The starting design is an antibody Fv set against the helices and adjoining loops of a bacterial DUF4242 domain-containing protein.

Target sequence: MPRYVVERDLPDAGKLSSSDLQGISQKSCDVLEQLGPKVQWVESYVTDDKVYCVYISPDETLIRKHAELGEFPVTSIKEVKTIIDPTTAE

Starting design: VH: EVQLVESGGGLVQPKGSLKLSCAASGFTFSDSLMNWVRQAPGKGLEWVARINDEIVNYATYYADSVKDRFTISRDDSQSMLYLQMNNLKTEDTAMYYCVRTTVEENDSGLYPMMKYWGQGTLVTVSA VL: DIQMTQSTSSLSASLGDRVTISCRASQDVIIYLNWYQQKPDGTVKVLIYYISTLDSGVPSRFSGSGSGTDYSLTISNLEQEDIATYFCQQTFKRPYTFGGGTKLEIK

Predicted structure:
Amino acid sequence: MPRYVVERDLPDAGKLSSSDLQGISQKSCDVLEQLGPKVQWVESYVTDDKVYCVYISPDETLIRKHAELGEFPVTSIKEVKTIIDPTTAE
Amino acid sequence: EVQLVESGGGLVQPKGSLKLSCAASGFTFSDSLMNWVRQAPGKGLEWVARINDEIVNYATYYADSVKDRFTISRDDSQSMLYLQMNNLKTEDTAMYYCVRTTVEENDSGLYPMMKYWGQGTLVTVSA
Amino acid sequence: DIQMTQSTSSLSASLGDRVTISCRASQDVIIYLNWYQQKPDGTVKVLIYYISTLDSGVPSRFSGSGSGTDYSLTISNLEQEDIATYFCQQTFKRPYTFGGGTKLEIK
Repeated sequence: MPRYVVERDLPDAGKLSSSDLQGISQKSCDVLEQLGPKVQWVESYVTDDKVYCVYISPDETLIRKHAELGEFPVTSIKEVKTIIDPTTAE
Repeated sequence: EVQLVESGGGLVQPKGSLKLSCAASGFTFSDSLMNWVRQAPGKGLEWVARINDEIVNYATYYADSVKDRFTISRDDSQSMLYLQMNNLKTEDTAMYYCVRTTVEENDSGLYPMMKYWGQGTLVTVSA
Repeated sequence: DIQMTQSTSSLSASLGDRVTISCRASQDVIIYLNWYQQKPDGTVKVLIYYISTLDSGVPSRFSGSGSGTDYSLTISNLEQEDIATYFCQQTFKRPYTFGGGTKLEIK
């Protein structure tokens, strides 16, 4: 099942409170419950001004629908072609 | 050209019922997320209801002020959105707008928003 | 519910003026803040979405800013066609609530 990295511009994302982060997470989870198990949210990386979200989905269409249903802006959607880590050097 | 044309408004007594319609054209209605928004005379805008598309089994959402009295529905084959309004109250007097949520895609990304609005249909609830 | 407050219900300004319309949310709405224009004939269109992004075809004299609970819409170099009522809206949590509106008139 393909992975996707979804980039979101979110000014001052690194300063969001735990209450703000809970709200954003709940907004996403509510949409994922509607879409069903085909789309899985793995995790998100919150940086100073950007959030990078990792999803598992059969295609990009469901990622776009997730954004539409939840009214989440999206800067880019990229399909992960491969994953590397220190063991790849061996 | 995207067009949304509301109809079915009129004068109705309290506790009465009315069904609003919105005819949609110029886009693929079955893929669209649809809303009703109302505006009482001299007041601001109030979101009323939302119906999603078939991919999420037409999930619906309502403002607390209308929950259990209003029912949003759609007919994708006819490209029609409906609002069944029951047990009407004087505070339901408003212009009712049919509104399409769409995704604006540009060089900066994807932006979902309530972009396309109809002209509205007036509902007056008075004794 | 998240309440949206536009403390100024009516505003008069002259052609060419810079006008700022304020909107306050009862809690942080993060980036989920839009602005709508309602013309005197009742026609509604989106101007700005997600705080500061202008919709296609909206003149560059419109701009949006803010964060947390405090947001504003600015119109530089006011023109006759800008006579309208302006509404903010949050889309962070349902129900998606609007401000009460600010009616802009030309002196």

Numbering is sequential along each chain and follows no antibody scheme. The heavy chain covers the target helix bearing Arg64, Lys65, Glu68 and Leu69, while the light chain lies against target Asp20, Ile24 and Lys27. The two chains meet over the target loop from Glu71 to Pro73. All structures are computed, and each effect comes from comparing predicted interfaces rather than from measurement.

## Trial 1: heavy 33 and light 32

Heavy Leu33→Asn is paired with light Tyr32→Met. The leucine rests against target Glu68 and Leu69, the tyrosine against target Lys27. Predicted binding after these mutations is worse than that of the start, which remains the working design. The asparagine only grazes the leucine's partners, the methionine shifts to target Phe72, and light Ile30 loses target Asp20 and Ile24. Poorer nonpolar packing on either chain could be responsible.

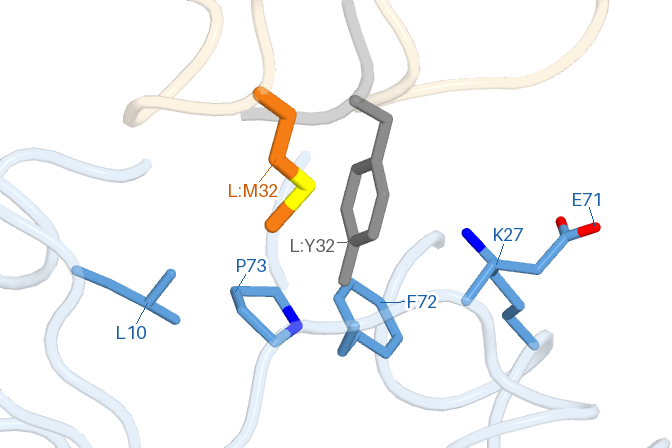
Light Tyr32→Met near target Lys27 and Phe72, with the old side chain gray, the new one orange and target residues blue. In every panel, a dashed line is a polar contact in that particular model; a bond that most other predictions lack is treated as absent in the text.

## Trial 2: heavy 111 and light 32

Heavy Tyr111→Arg replaces a ring touching target Pro73, and light Tyr32→Trp enlarges the ring beside target Lys27. This variant is predicted to bind better and becomes the working design. The arginine finds no stable partner, whereas the tryptophan spans target Ile24, Lys27, Glu71 and Phe72 and hydrogen-bonds to the Glu71 backbone. An indole bridging helix and loop plausibly explains the gain, although the mutations are not tested separately.

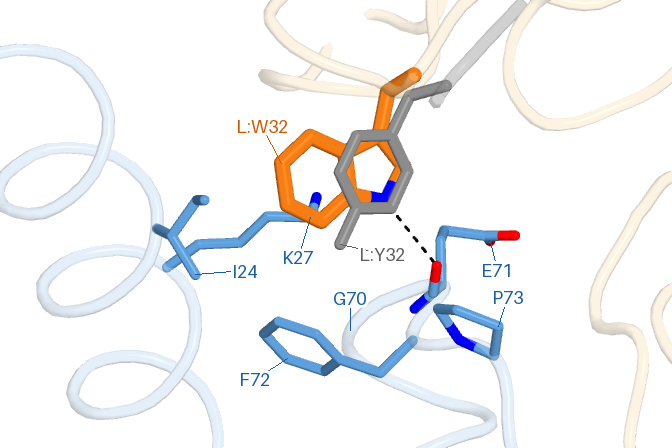
Light Tyr32→Trp among target Ile24, Lys27, Glu71 and Phe72.

## Trial 3: heavy 112

Heavy Pro112→Ser alters a CDR-H3 residue seated against target Glu68, Glu71 and Phe72. The mutation leaves predicted affinity about as it is and is not kept. Serine gives up target Phe72 but retains the glutamates and hydrogen-bonds to the Glu68 backbone, so a polar bond may offset the lost packing.

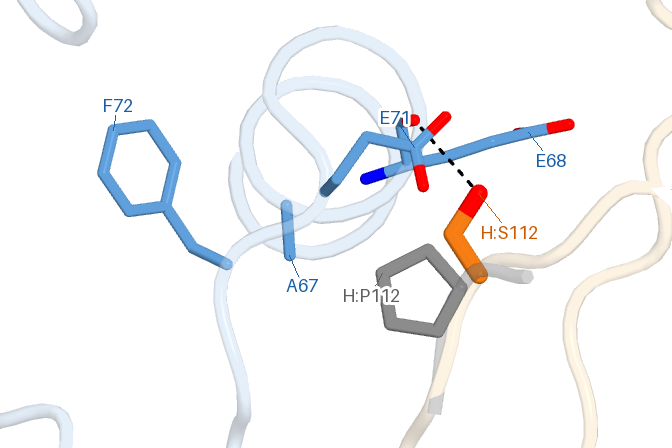
Heavy Pro112→Ser beside target Glu68, Glu71 and Phe72.

## Trial 4: heavy 55 and 110

Heavy Ile55→Val shortens a side chain touching target Lys65, while heavy Leu110→Arg replaces one lying across target Arg64 and Val74. According to the model, the pair probably lowers affinity, and it is discarded. The valine still reaches target Lys65. The arginine keeps a backbone hydrogen bond to target Val74 but loses the packing there and brings positive charge close to Arg64, suggesting that repulsion contributes.

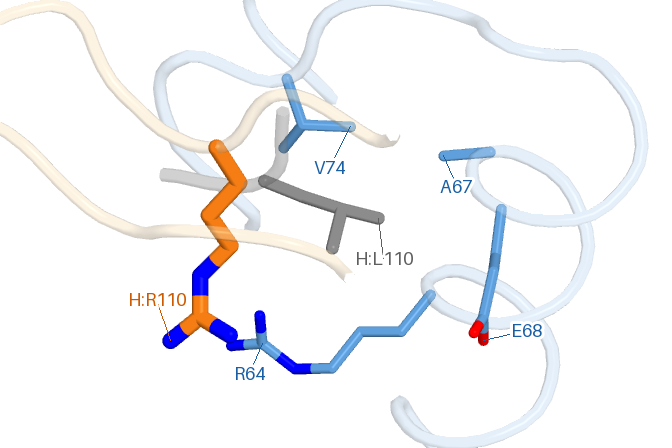
Heavy Leu110→Arg near target Arg64 and Val74.

## Trial 5: heavy 53

Heavy Asp53→Pro removes a CDR-H2 carboxylate that forms a salt bridge with target Lys65. Computed binding is worse than that of the working design, which stands. Proline scarcely reaches the lysine and cannot complement its charge. The lost bridge likely outweighs contacts gained elsewhere, though proline may also constrain the loop.

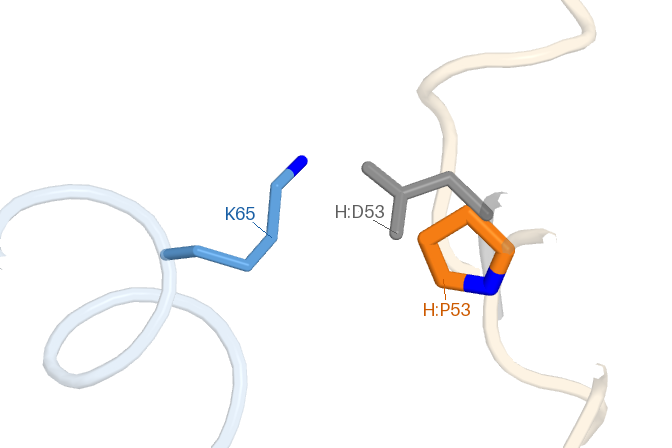
Heavy Asp53→Pro beside target Lys65.

## Trial 6: heavy 33 and 102

Heavy Leu33→Ile reshapes the contact with target Glu68 and Leu69, and heavy Thr102→Val changes a residue without a consistent target partner. The variant is expected to bind less well and is dropped. Isoleucine keeps the same partners and valine gains none, so their own contacts do not explain the result. The cause may be indirect, since heavy Asp31, Asn52 and Asp53 each lose an interaction with target Lys65 or Leu69.

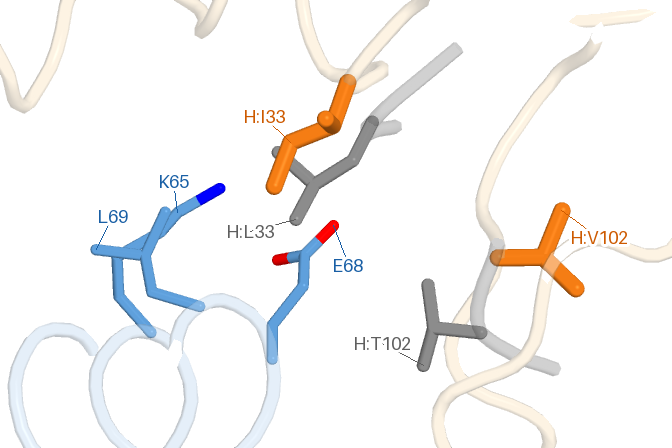
Heavy Leu33→Ile and Thr102→Val with target Lys65, Glu68 and Leu69.

## Trial 7: heavy 33 and 108

Heavy Leu33→Met, again facing target Glu68 and Leu69, accompanies heavy Ser108→Asp, where the serine just brushes target Thr75. Together they leave modelled affinity essentially unchanged, and neither is retained. Methionine preserves the leucine's contacts, and the aspartate stays peripheral. The neighbouring interactions lost in the previous trial disappear here too, making them a doubtful explanation for that decline.

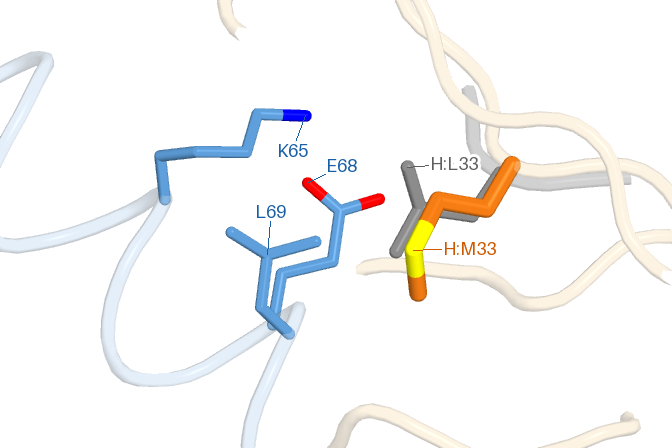
Heavy Leu33→Met facing target Lys65, Glu68 and Leu69.

## Trial 8: light 28

Light Asp28→Lys reverses a CDR-L1 charge lying close to the likewise negative target Asp20. In the model, the mutation probably raises affinity, and it enters the working design. The lysine forms a salt bridge with target Asp20. As this is the only mutation, the exchange of repulsion for attraction is the likely reason.

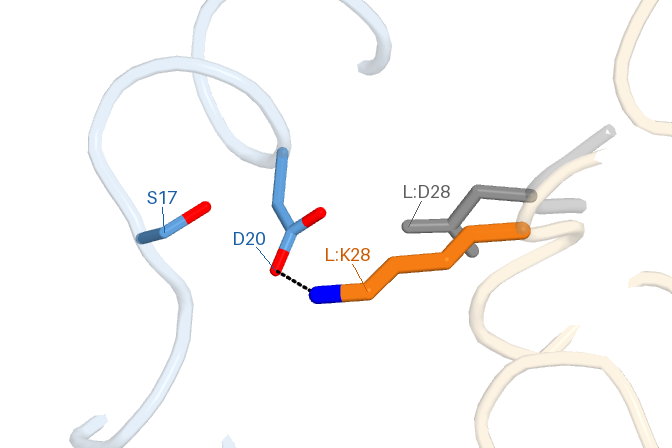
Light Asp28→Lys near target Ser17 and Asp20.

## Trial 9: heavy 33 and light 92

Heavy Leu33→Met is now combined with light Phe92→Val. The leucine meets target Glu68 and Leu69, and the phenylalanine covers target Gly23, Ile24 and Lys27. Predicted binding falls below that of the working design, so both are set aside. Valine keeps only the backbone hydrogen bond to target Lys27, methionine misses target Leu69, and heavy Glu105 loses its salt bridge to target Arg64. Because methionine is tolerated in trial 7, the missing aromatic ring is the likelier cause, though it is not isolated.

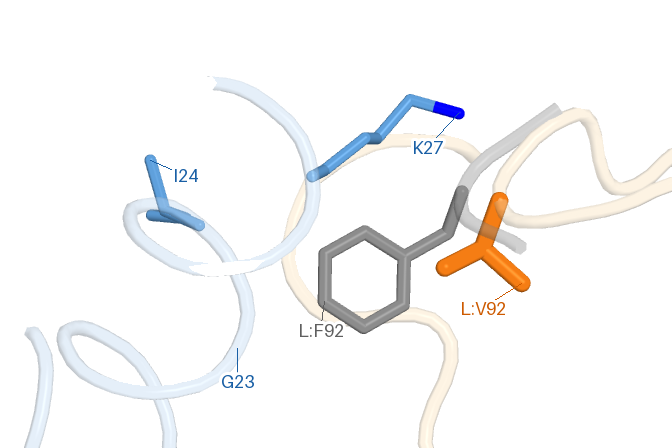
Light Phe92→Val beside target Gly23, Ile24 and Lys27.

## Trial 10: light 32 and 96

Light Trp32→Lys replaces the indole spanning target Ile24, Lys27, Glu71 and Phe72, and light Tyr96→Gln replaces a ring against target Glu71. This variant is predicted to bind far worse and is rejected. The model cannot place it reliably on the target, so new contacts cannot be described. Losing both aromatic surfaces may undermine the interface, and the lysine could also repel target Lys27.

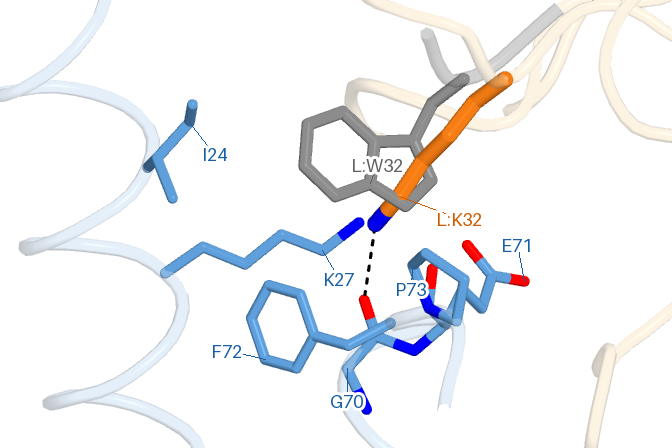
Light Trp32→Lys with target Ile24, Lys27, Glu71 and Phe72.

## Trial 11: light 31 and 96

Light Ile31→Ser is made with light Tyr96→Leu. The isoleucine sits against target Leu10 and Pro73, the tyrosine against target Glu71. The pair greatly weakens computed affinity and is not carried forward. Both replacements make only glancing contact, serine with target Leu10 and Pro11 and leucine with target Glu71. The smaller side chains presumably leave these surfaces poorly covered. Light Tyr96 is also lost in the preceding trial, which suggests its importance without proving it.

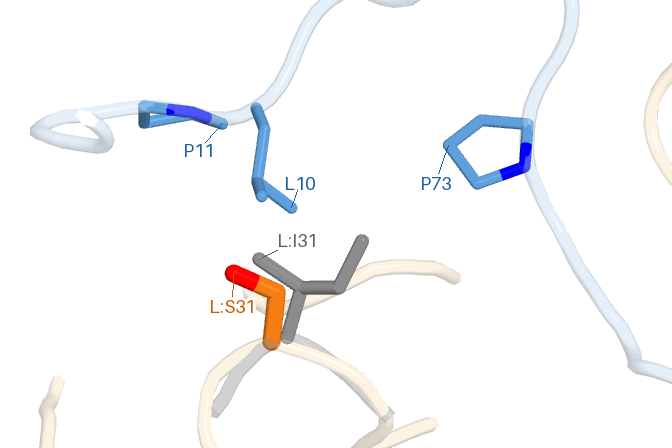
Light Ile31→Ser near target Leu10, Pro11 and Pro73.

## Trial 12: heavy 101 and 109

Heavy Thr101→Arg and heavy Gly109→Leu enlarge residues in marginal contact, the first with target Glu68 and Glu71, the second with target Val74 and Thr75. The model suggests that they probably do not alter affinity, and the working design stands. The arginine forms a salt bridge with target Glu71 as heavy Arg50 loses its own, while the leucine remains marginal. One bridge appears simply to replace another.

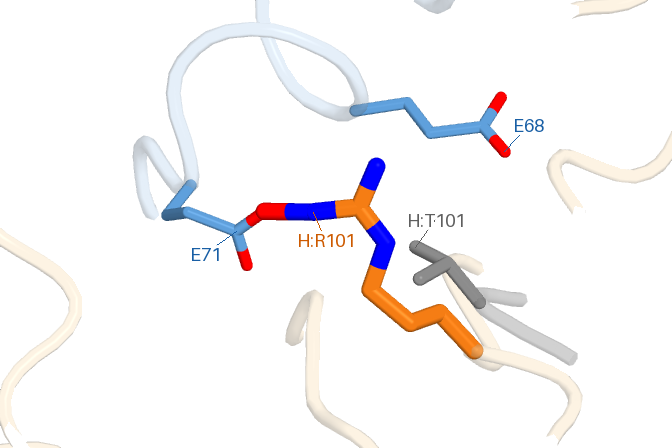
Heavy Thr101→Arg beside target Glu68 and Glu71.

## Trial 13: heavy 31 and 53

Heavy Asp31→Gln and heavy Asp53→Asn neutralize residues that hold target Lys65, through a backbone hydrogen bond and a salt bridge respectively. Modelled binding is worse than that of the working design, which keeps both aspartates. Neither amide engages the lysine appreciably. Together with trial 5, this suggests that target Lys65 favors a negatively charged partner, and that similar shape is not enough.

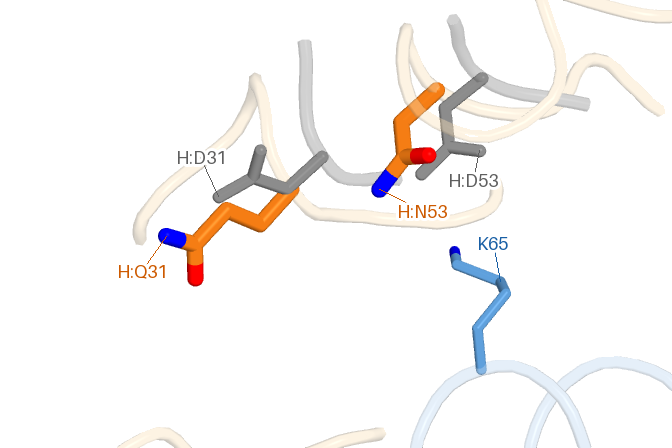
Heavy Asp31→Gln and Asp53→Asn around target Lys65.

## Trial 14: heavy 110 and 112

Heavy Leu110→Ile changes the residue against target Arg64 and Val74, and heavy Pro112→Leu the one nestled among target Ala67, Glu68, Glu71 and Phe72. The variant is expected to bind more weakly and is discarded. Isoleucine retains the existing contacts, but the new leucine loses target Ala67 and Phe72. Since serine is tolerated at heavy 112, leucine may be too bulky there, although a cost from the isoleucine cannot be excluded.

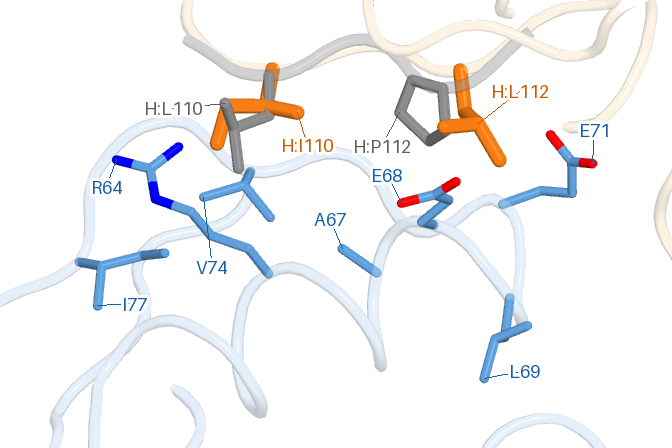
Heavy Leu110→Ile and Pro112→Leu with target Arg64, Ala67, Glu68, Glu71 and Val74.

## Trial 15: heavy 111 and light 94

Heavy Arg111→Tyr restores the original residue where arginine has no stable partner, and light Arg94→Phe replaces a side chain that skims target Leu69. The pair improves predicted affinity, and both mutations are kept. The tyrosine regains target Pro73, heavy Arg50 hydrogen-bonds to the backbone of target Leu69, and heavy Asp53 and Ile55 add packing. The phenylalanine makes no persistent contact. Ring packing against proline may help, but an indirect effect of the light mutation is also possible.

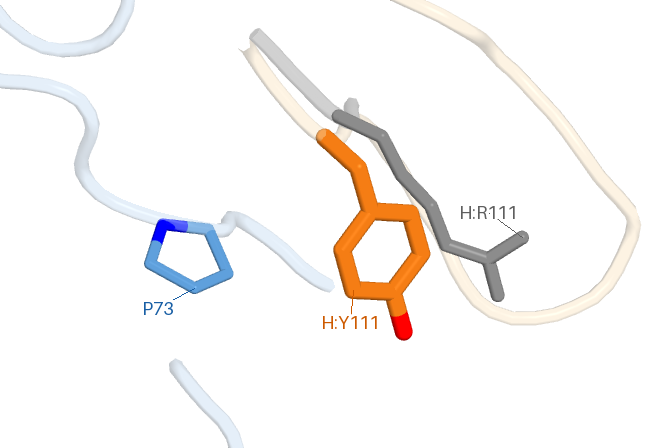
Heavy Arg111→Tyr beside target Pro73.

## The resulting design and the target's preferences

The design from trial 15 is the best overall, with a confidently modelled interface and far better predicted binding than the start. It differs by light Asp28→Lys, light Tyr32→Trp and light Arg94→Phe, the heavy chain having returned to its original sequence.

Final design: VH: EVQLVESGGGLVQPKGSLKLSCAASGFTFSDSLMNWVRQAPGKGLEWVARINDEIVNYATYYADSVKDRFTISRDDSQSMLYLQMNNLKTEDTAMYYCVRTTVEENDSGLYPMMKYWGQGTLVTVSA VL: DIQMTQSTSSLSASLGDRVTISCRASQKVIIWLNWYQQKPDGTVKVLIYYISTLDSGVPSRFSGSGSGTDYSLTISNLEQEDIATYFCQQTFKFPYTFGGGTKLEIK

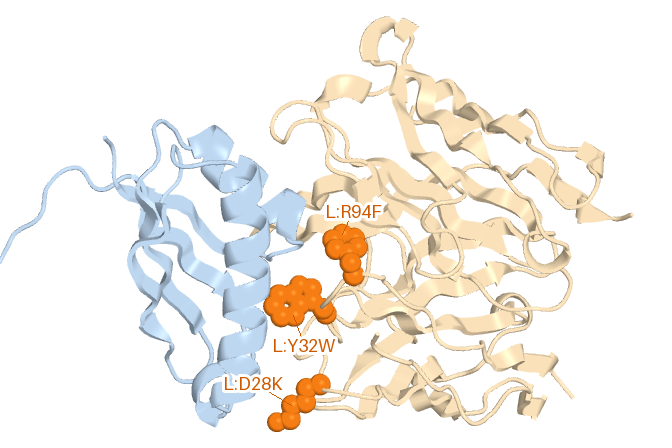
The final complex, with the target pale blue, the binder pale orange and side chains differing from the start as orange spheres.

On the light chain, the predictions favor a positive charge at position 28 opposite target Asp20, and tryptophan at 32 between the target's Ile24 helix and Glu71 loop. They also favor retaining nonpolar light Ile31 and aromatic light Phe92 and Tyr96. Apart from the charge reversal, this evidence comes from paired mutations, and the role of light Phe94 is unresolved.

On the heavy chain, they favor aspartate at 53 for target Lys65, leucine at 110 against target Arg64 and Val74, and probably tyrosine at 111 over target Pro73. Heavy 112 appears to suit a compact residue, and heavy 33 leucine or perhaps methionine. An added arginine near target Glu71 brings no evident benefit. The predictions argue against placing like charges beside target Asp20 or Arg64, neutralizing the partners of target Lys65 and, above all, trading the light chain's large contact residues for smaller or more polar ones.